Client: An arginine on one helix of my target, an archaeal ester cyclase, meets both side chains and backbone of my minibinder. What surrounds it?

The target sequence is: MSTEVNRAIVRRFIYAYNTRNLDLFNELVAPGYVDHTHGKKGIEEFRKLFELAFVAFPDWHEEIVDMIAEEDKVWVRVEATGTQTGEWKYMGGSLSPTGNKITMTMVFIWRIAGGKLAEGWEVDSDSDFLNKLGLMDYTEKGKEMFSGE

The starting binder is: SSLGEIYSHIKSGTITADEAYELVDILEEFKDKIPLYIVVEPVDDDTIRIAIVFKEDLALLVTIDKDGNVKSVMLDEEALKALLKEVGFDPDN

The two are predicted to dock like this:
Amino acid sequence: MSTEVNRAIVRRFIYAYNTRNLDLFNELVAPGYVDHTHGKKGIEEFRKLFELAFVAFPDWHEEIVDMIAEEDKVWVRVEATGTQTGEWKYMGGSLSPTGNKITMTMVFIWRIAGGKLAEGWEVDSDSDFLNKLGLMDYTEKGKEMFSGE
Amino acid sequence: SSLGEIYSHIKSGTITADEAYELVDILEEFKDKIPLYIVVEPVDDDTIRIAIVFKEDLALLVTIDKDGNVKSVMLDEEALKALLKEVGFDPDN
Repeated sequence: MSTEVNRAIVRRFIYAYNTRNLDLFNELVAPGYVDHTHGKKGIEEFRKLFELAFVAFPDWHEEIVDMIAEEDKVWVRVEATGTQTGEWKYMGGSLSPTGNKITMTMVFIWRIAGGKLAEGWEVDSDSDFLNKLGLMDYTEKGKEMFSGE
Repeated sequence: SSLGEIYSHIKSGTITADEAYELVDILEEFKDKIPLYIVVEPVDDDTIRIAIVFKEDLALLVTIDKDGNVKSVMLDEEALKALLKEVGFDPDN
């Protein structure tokens, strides 16, 4: 598989994601897609996470910063931005709108098979994101350790 | 068939496998002259894929089944237009 074609597939997918293009999404994702980060299988489960995220963050946008392809894998680093103006249903929980503006660095890793995204992993700089949503803070020990300056 | 007919059939989703291969043959003349990548490869026992990348954009992706029928066409119309203009065909004329 050409690394140039694999990078172009990922670029097209992020375009489909940023533009909410469901038809293009369905062309670029394998029916049996494996989401290792969320422990989900199938394109329907992947689409569900996508749609629920856009309800929560209608303005979510992912800007490609860097992309490397080798063999059948693509690693892409994005800078993501959005504002939580809707309810976020995620992994069996729900968060009421916070109105907070979020920025986050994300790395996606996709294996490309048959010209489609076959499986994926996600690594996020999520501590600030979760803190801004009110979902995470230091423990008292953490505040003692990191509040000193 | 001309590039005009091929372009029209890409847009309508009626491009034939023969037309897709004709497009590849035409574009191969330019692959060392412009930022163009063309891949024709099997994707399983029964399916062939034609991918055309111009300036890092996936301009066209065509899937052909074992019977020689086009199963799917994915088009980035803006990228494909830019590519065709570069090779001397203006799809707006």

Consultant: That is Arg12. It forms a salt bridge with binder Asp76 and a hydrogen bond with the backbone of binder Leu75. The binder lays four strands across the site, with its Val39, Ala51, Val53 and Leu58 covering target Val5, Ala8 and Ile9. Every structure and outcome here reflects a computed view of the interface, not a laboratory measurement.

Client: Does the variant with binder leucine 61 to methionine and methionine 74 to valine bind less well than the start?

Consultant: No, it is predicted to bind far better. Leu61 has no steady target contact, whereas Met61 reaches Gly115 in a target loop. Met74 lies against target Arg12, Leu24 and Leu28, while the shorter Val74 meets Glu27 and Leu28. Binder Glu41 loses contact with target Met1. The strands may sit more snugly, though neither mutation can be credited alone. Both are carried forward.

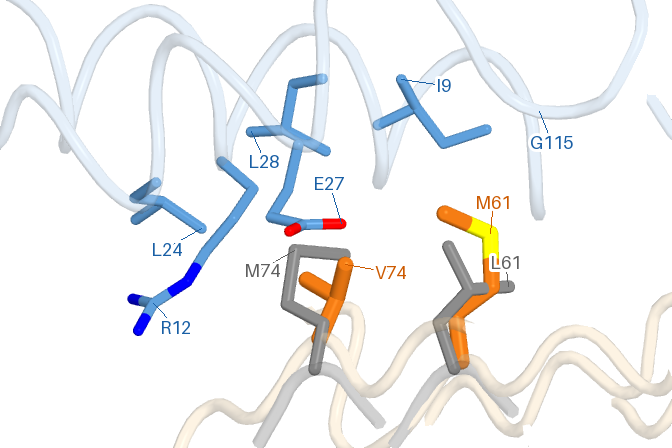
Leucine 61 to methionine and methionine 74 to valine near target Arg12, Glu27, Leu28 and Gly115, with old side chains gray, new ones orange and target residues blue. Throughout, dashed lines are the polar contacts of just the one model drawn; the text follows the consensus of the predictions, so the two can differ.

Client: Should alanine 51 to valine with leucine 58 to serine go into affinity maturation?

Consultant: No, the pair is predicted to undermine binding severely. Binder Ala51 rests on target Val5, and binder Leu58 covers Ala8 and Ile9. The variant has no reliable placement, so its contacts are unknown. Serine probably leaves that nonpolar patch uncovered, and valine may crowd its neighbors.

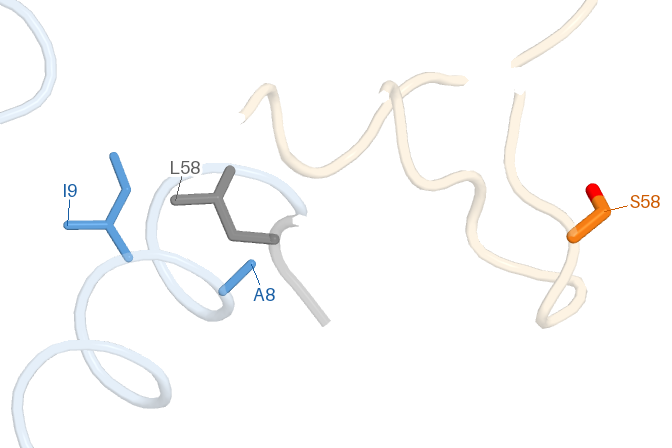
Leucine 58 to serine, laid onto the earlier pose beside target Ala8 and Ile9.

Client: Is binding lower or higher after aspartate 76 to arginine?

Consultant: Much lower, in the prediction. Binder Asp76 lies against target Arg12 and pairs with its charge, while the arginine variant finds no convincing bound arrangement. Losing that attraction is the likely cause, and two facing positive charges may add to it.

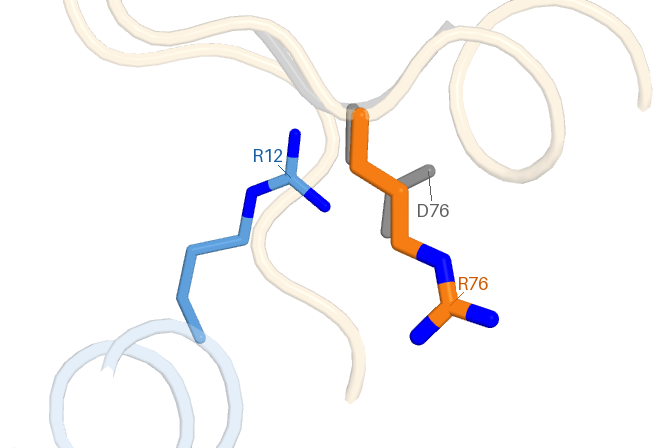
Aspartate 76 to arginine beside target Arg12.

Client: What's the verdict on glutamate 56 to tryptophan with aspartate 76 to glutamate?

Consultant: Unfavorable: far weaker predicted binding. In the best design so far, binder Glu56 forms a salt bridge with target Arg7, as Asp76 does with Arg12. The variant cannot be placed with confidence. Tryptophan removes one charge, and glutamate holds the other farther from the backbone, so either could be responsible.

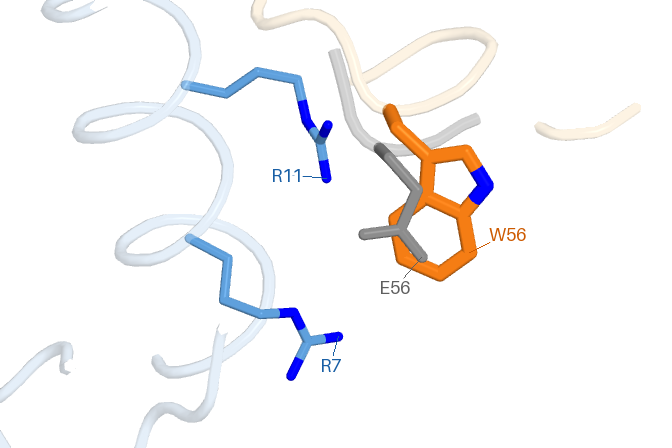
Glutamate 56 to tryptophan near target Arg7 and Arg11.

Client: Leucine 75 to phenylalanine: good idea or bad idea?

Consultant: Neither, really. Modelled binding holds about steady. Both residues hydrogen-bond to target Arg12 through the backbone, which probably explains the tolerance. Binder Asp57 gains a salt bridge with target Arg11 without evident benefit, and Leu75 stays.

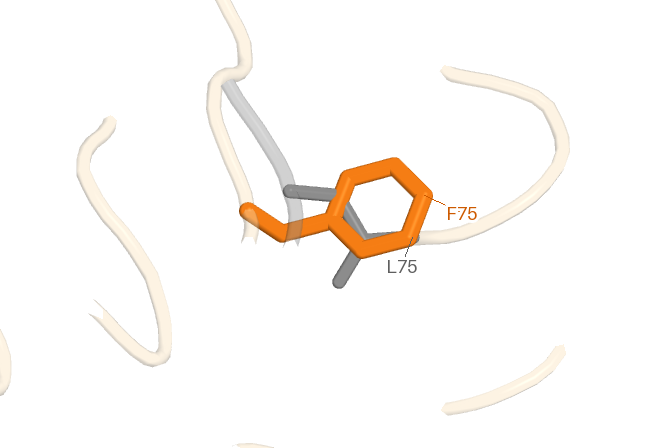
Leucine 75 to phenylalanine, with no target residue close enough to draw.

Client: Does the serine 72 to lysine variant bind less well than the best design so far?

Consultant: Yes, it is expected to bind far less well. Ser72, on the binder's fourth strand, hydrogen-bonds to target Glu27. Lysine might seem a natural partner for that acid, yet no dependable complex emerges. Perhaps the spacing suits only a short side chain.

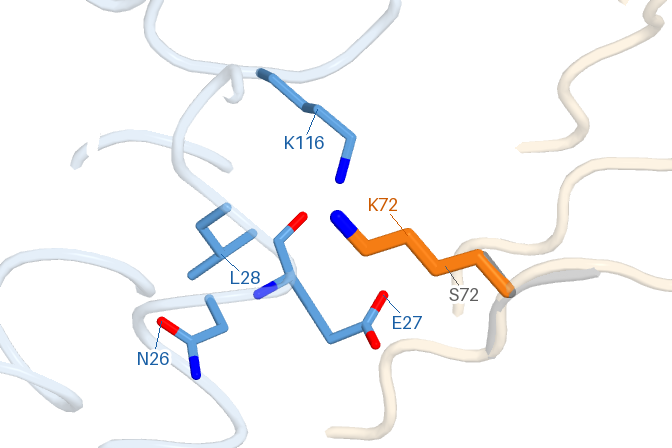
Serine 72 to lysine, laid onto the earlier pose near target Glu27 and Lys116.

Client: Does methionine 61 to glutamine belong in affinity maturation?

Consultant: No, it sharply weakens predicted binding. Binder Met61 sits against target Gly115, and with glutamine the binder's position becomes uncertain. The side chains are similar in length, which suggests that a polar amide is poorly suited to this spot.

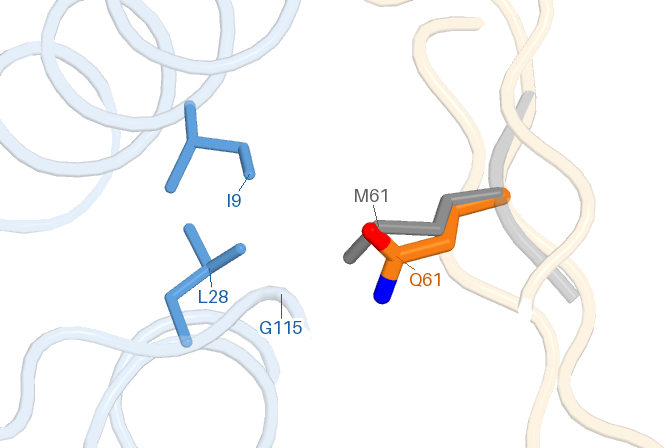
Methionine 61 to glutamine, overlaid on the earlier pose near target Ile9, Leu28 and Gly115.

Client: Is binding lower or higher with tyrosine 37 to glutamine and valine 53 to arginine?

Consultant: Far lower, as modelled. Binder Tyr37 leans on target Glu4, and binder Val53 covers Val5 and Ala8. The variant has no trustworthy pose. A long, charged arginine probably fits that nonpolar surface badly, but losing the tyrosine ring may also matter.

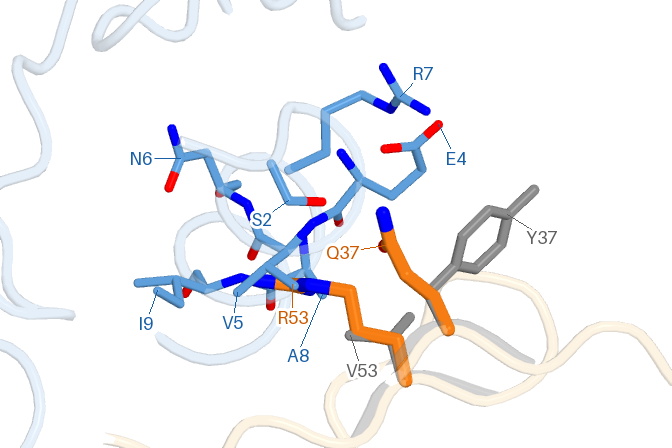
Tyrosine 37 to glutamine and valine 53 to arginine, laid onto the earlier pose near target Glu4, Val5 and Ala8.

Client: What's the verdict on aspartate 57 to tyrosine with aspartate 76 to histidine?

Consultant: Unfavorable: computed binding is weaker. Binder Asp57 only grazes target Ala8 and Arg11, whereas Tyr57 rests against Arg11. His76 still touches target Arg12 but lacks the salt bridge, and binder Glu56 switches from target Arg7 to Arg11. The lost charge pair plausibly outweighs the added packing, though the mutations are not separated.

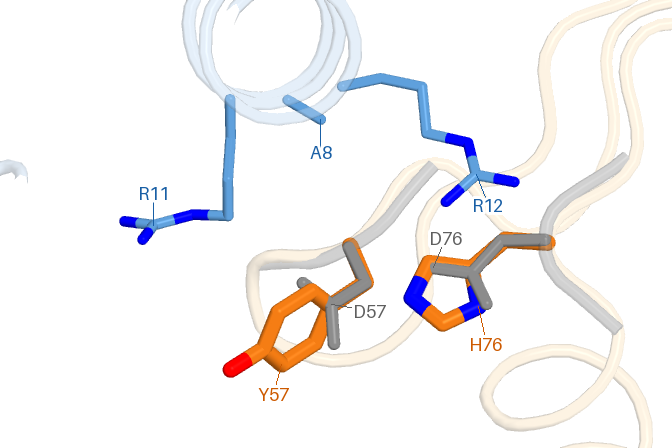
Aspartate 57 to tyrosine and aspartate 76 to histidine near target Ala8, Arg11 and Arg12.

Client: Leucine 58 to arginine plus serine 72 to asparagine: good idea or bad?

Consultant: Bad idea; predicted binding drops steeply. Binder Leu58 shields target Ala8 and Ile9, and binder Ser72 hydrogen-bonds to target Glu27. Where the variant sits is unclear. Arginine would bring a charge onto a nonpolar patch, and asparagine may be too large to preserve the hydrogen bond. Either could account for the loss.

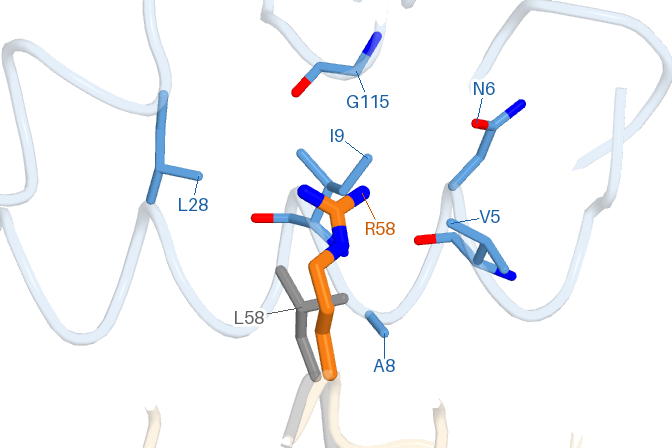
Leucine 58 to arginine, overlaid on the earlier pose near target Val5, Ala8 and Ile9.

Client: Does the variant with tyrosine 37 to histidine and aspartate 76 to tryptophan bind less well than the best design so far?

Consultant: Yes, far less well in the prediction. The mutations replace the binder residues that meet target Glu4 and Arg12, and no clear binding mode remains. Tryptophan is bulky and cannot form a salt bridge, while histidine's smaller ring may cover Glu4 less well.

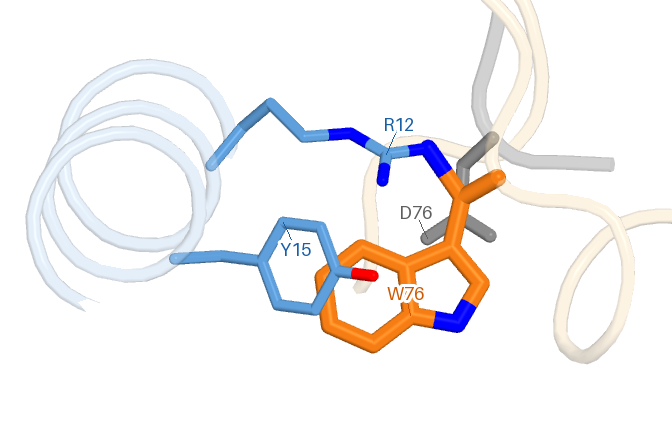
Aspartate 76 to tryptophan near target Arg12 and Tyr15.

Client: Should valine 39 to tyrosine go into affinity maturation?

Consultant: No, it is expected to weaken binding. Val39, on the binder's first strand, touches target Val5. Tyrosine keeps that contact, reaches target Ser2 and hydrogen-bonds to both Ser2 and Glu4, while binder Glu41 regains target Met1. However, binder Met61 comes away from target Gly115. The large ring may shift the sheet, making local contacts at the expense of the fit elsewhere.

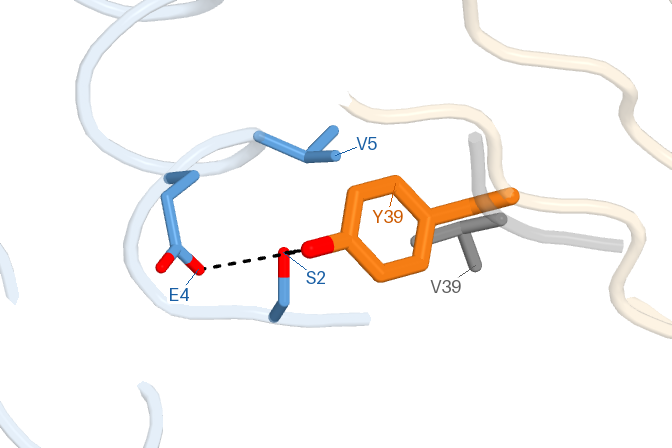
Valine 39 to tyrosine beside target Ser2, Glu4 and Val5.

Client: Is binding lower or higher after phenylalanine 54 to leucine?

Consultant: Lower, as computed. Neither residue at this position on the binder's second strand makes lasting contact with the target, and binder Glu56 gains a salt bridge with target Arg11. The contacts do not explain the decline. Phenylalanine may help support the binder's own fold.

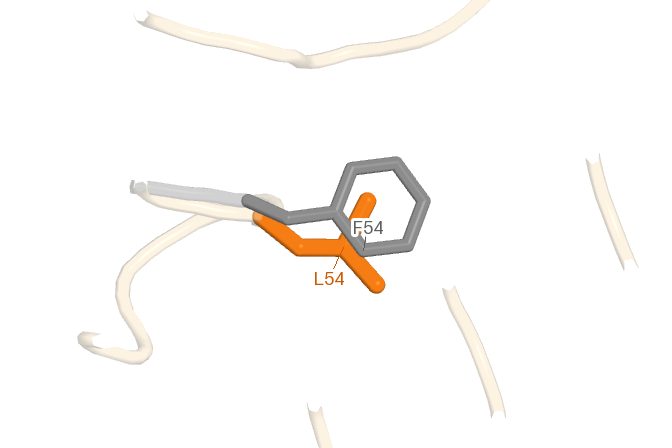
Phenylalanine 54 to leucine, with no target residue near enough to show.

Client: What's the verdict on valine 39 to glutamate?

Consultant: Favorable: stronger predicted binding. Like valine, binder Glu39 lies against target Val5, but it also touches target Ser2 and hydrogen-bonds to its backbone. A carboxylate generally suits the exposed backbone amides near the start of a helix, and this flexible side chain may reach them without the crowding a tyrosine ring could cause. The mutation is carried forward.

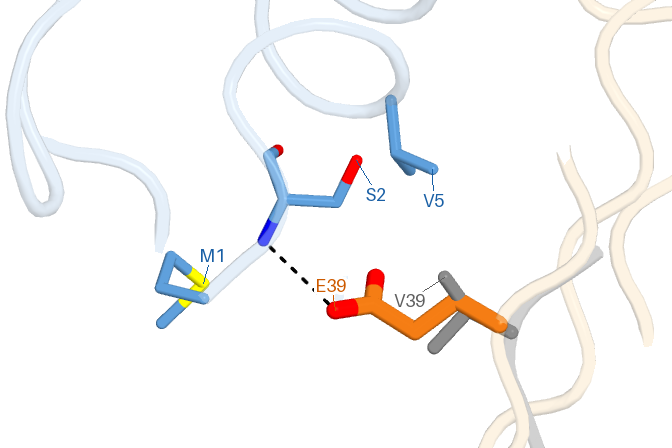
Valine 39 to glutamate beside target Met1, Ser2 and Val5.

Client: Aspartate 76 to phenylalanine: good idea or bad idea?

Consultant: Bad idea; modelled binding falls a long way. Binder Asp76 offers target Arg12 both close contact and an opposite charge, and with phenylalanine the complex is poorly defined. An aromatic ring can stack against arginine, but here that seems no substitute for the salt bridge.

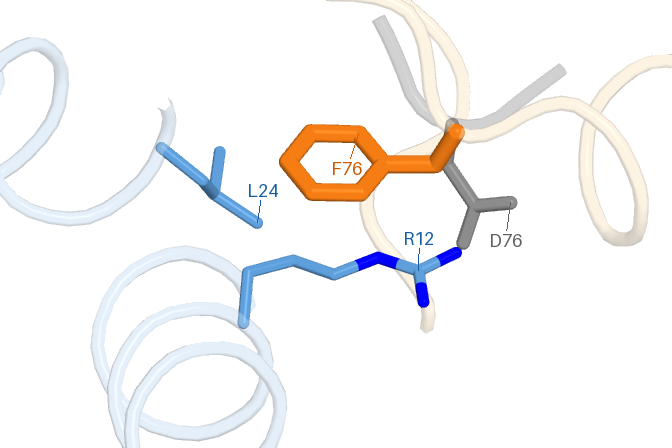
Aspartate 76 to phenylalanine near target Arg12 and Leu24.

Client: Does the arginine 49 to valine variant bind less well than the best design so far?

Consultant: No, it is predicted to bind better. Arg49, on the binder's second strand, lies along target Gly114 and Gly115, whereas Val49 meets target Met1. Binder Glu41 also picks up Met1, and binder Glu56 moves its salt bridge from target Arg7 to Arg11. Valine is well suited to strands, and its compact, nonpolar side chain may give the methionine a surface to settle on. The mutation is kept.

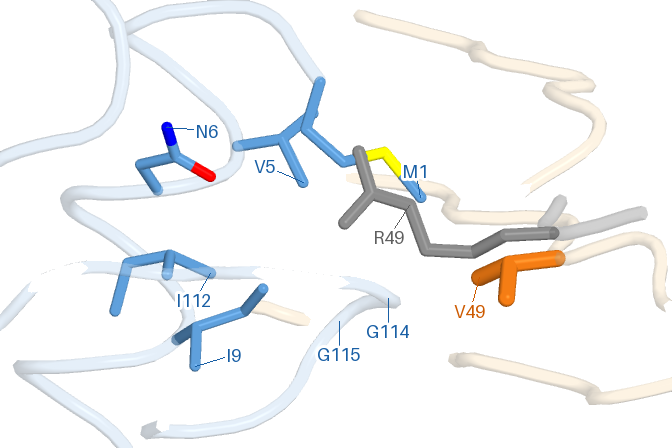
Arginine 49 to valine near target Met1, Val5, Gly114 and Gly115.

Client: Which design is best overall?

Consultant: The one combining leucine 61 to methionine, methionine 74 to valine, valine 39 to glutamate and arginine 49 to valine. It is predicted to bind far better than the start, and its interface is modelled with confidence.

Its sequence is: SSLGEIYSHIKSGTITADEAYELVDILEEFKDKIPLYIEVEPVDDDTIVIAIVFKEDLALMVTIDKDGNVKSVVLDEEALKALLKEVGFDPDN

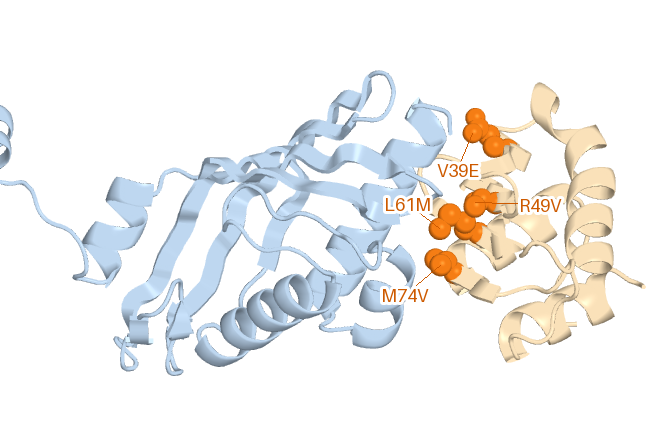
The whole final complex, with the target pale blue, the binder pale orange and the side chains that differ from the start as orange spheres.

Client: So what does this target want from a binder?

Consultant: The predictions favor a nonpolar center with well-placed polar groups around it. Binder Ala51, Val53 and Leu58 cover target Val5, Ala8 and Ile9. Beside them, binder Val49 meets target Met1, Met61 meets Gly115, and Val74 meets Glu27 and Leu28. At the rim, the favored binder residues are aspartate at 76 for target Arg12, serine at 72 for Glu27, and glutamate at 39 for Ser2. Binder Glu56 pairs with target Arg11 and Tyr37 rests on Glu4, though neither is varied alone. Binder position 75 bonds through its backbone and accepts leucine or phenylalanine.

The predictions argue against replacing Asp76, since every variant that does so fares worse. They also disfavor glutamine at 61, lysine at 72, tyrosine at 39 and leucine at 54. Polar or charged side chains at 53 and 58 look best avoided too, although that evidence comes only from paired mutations.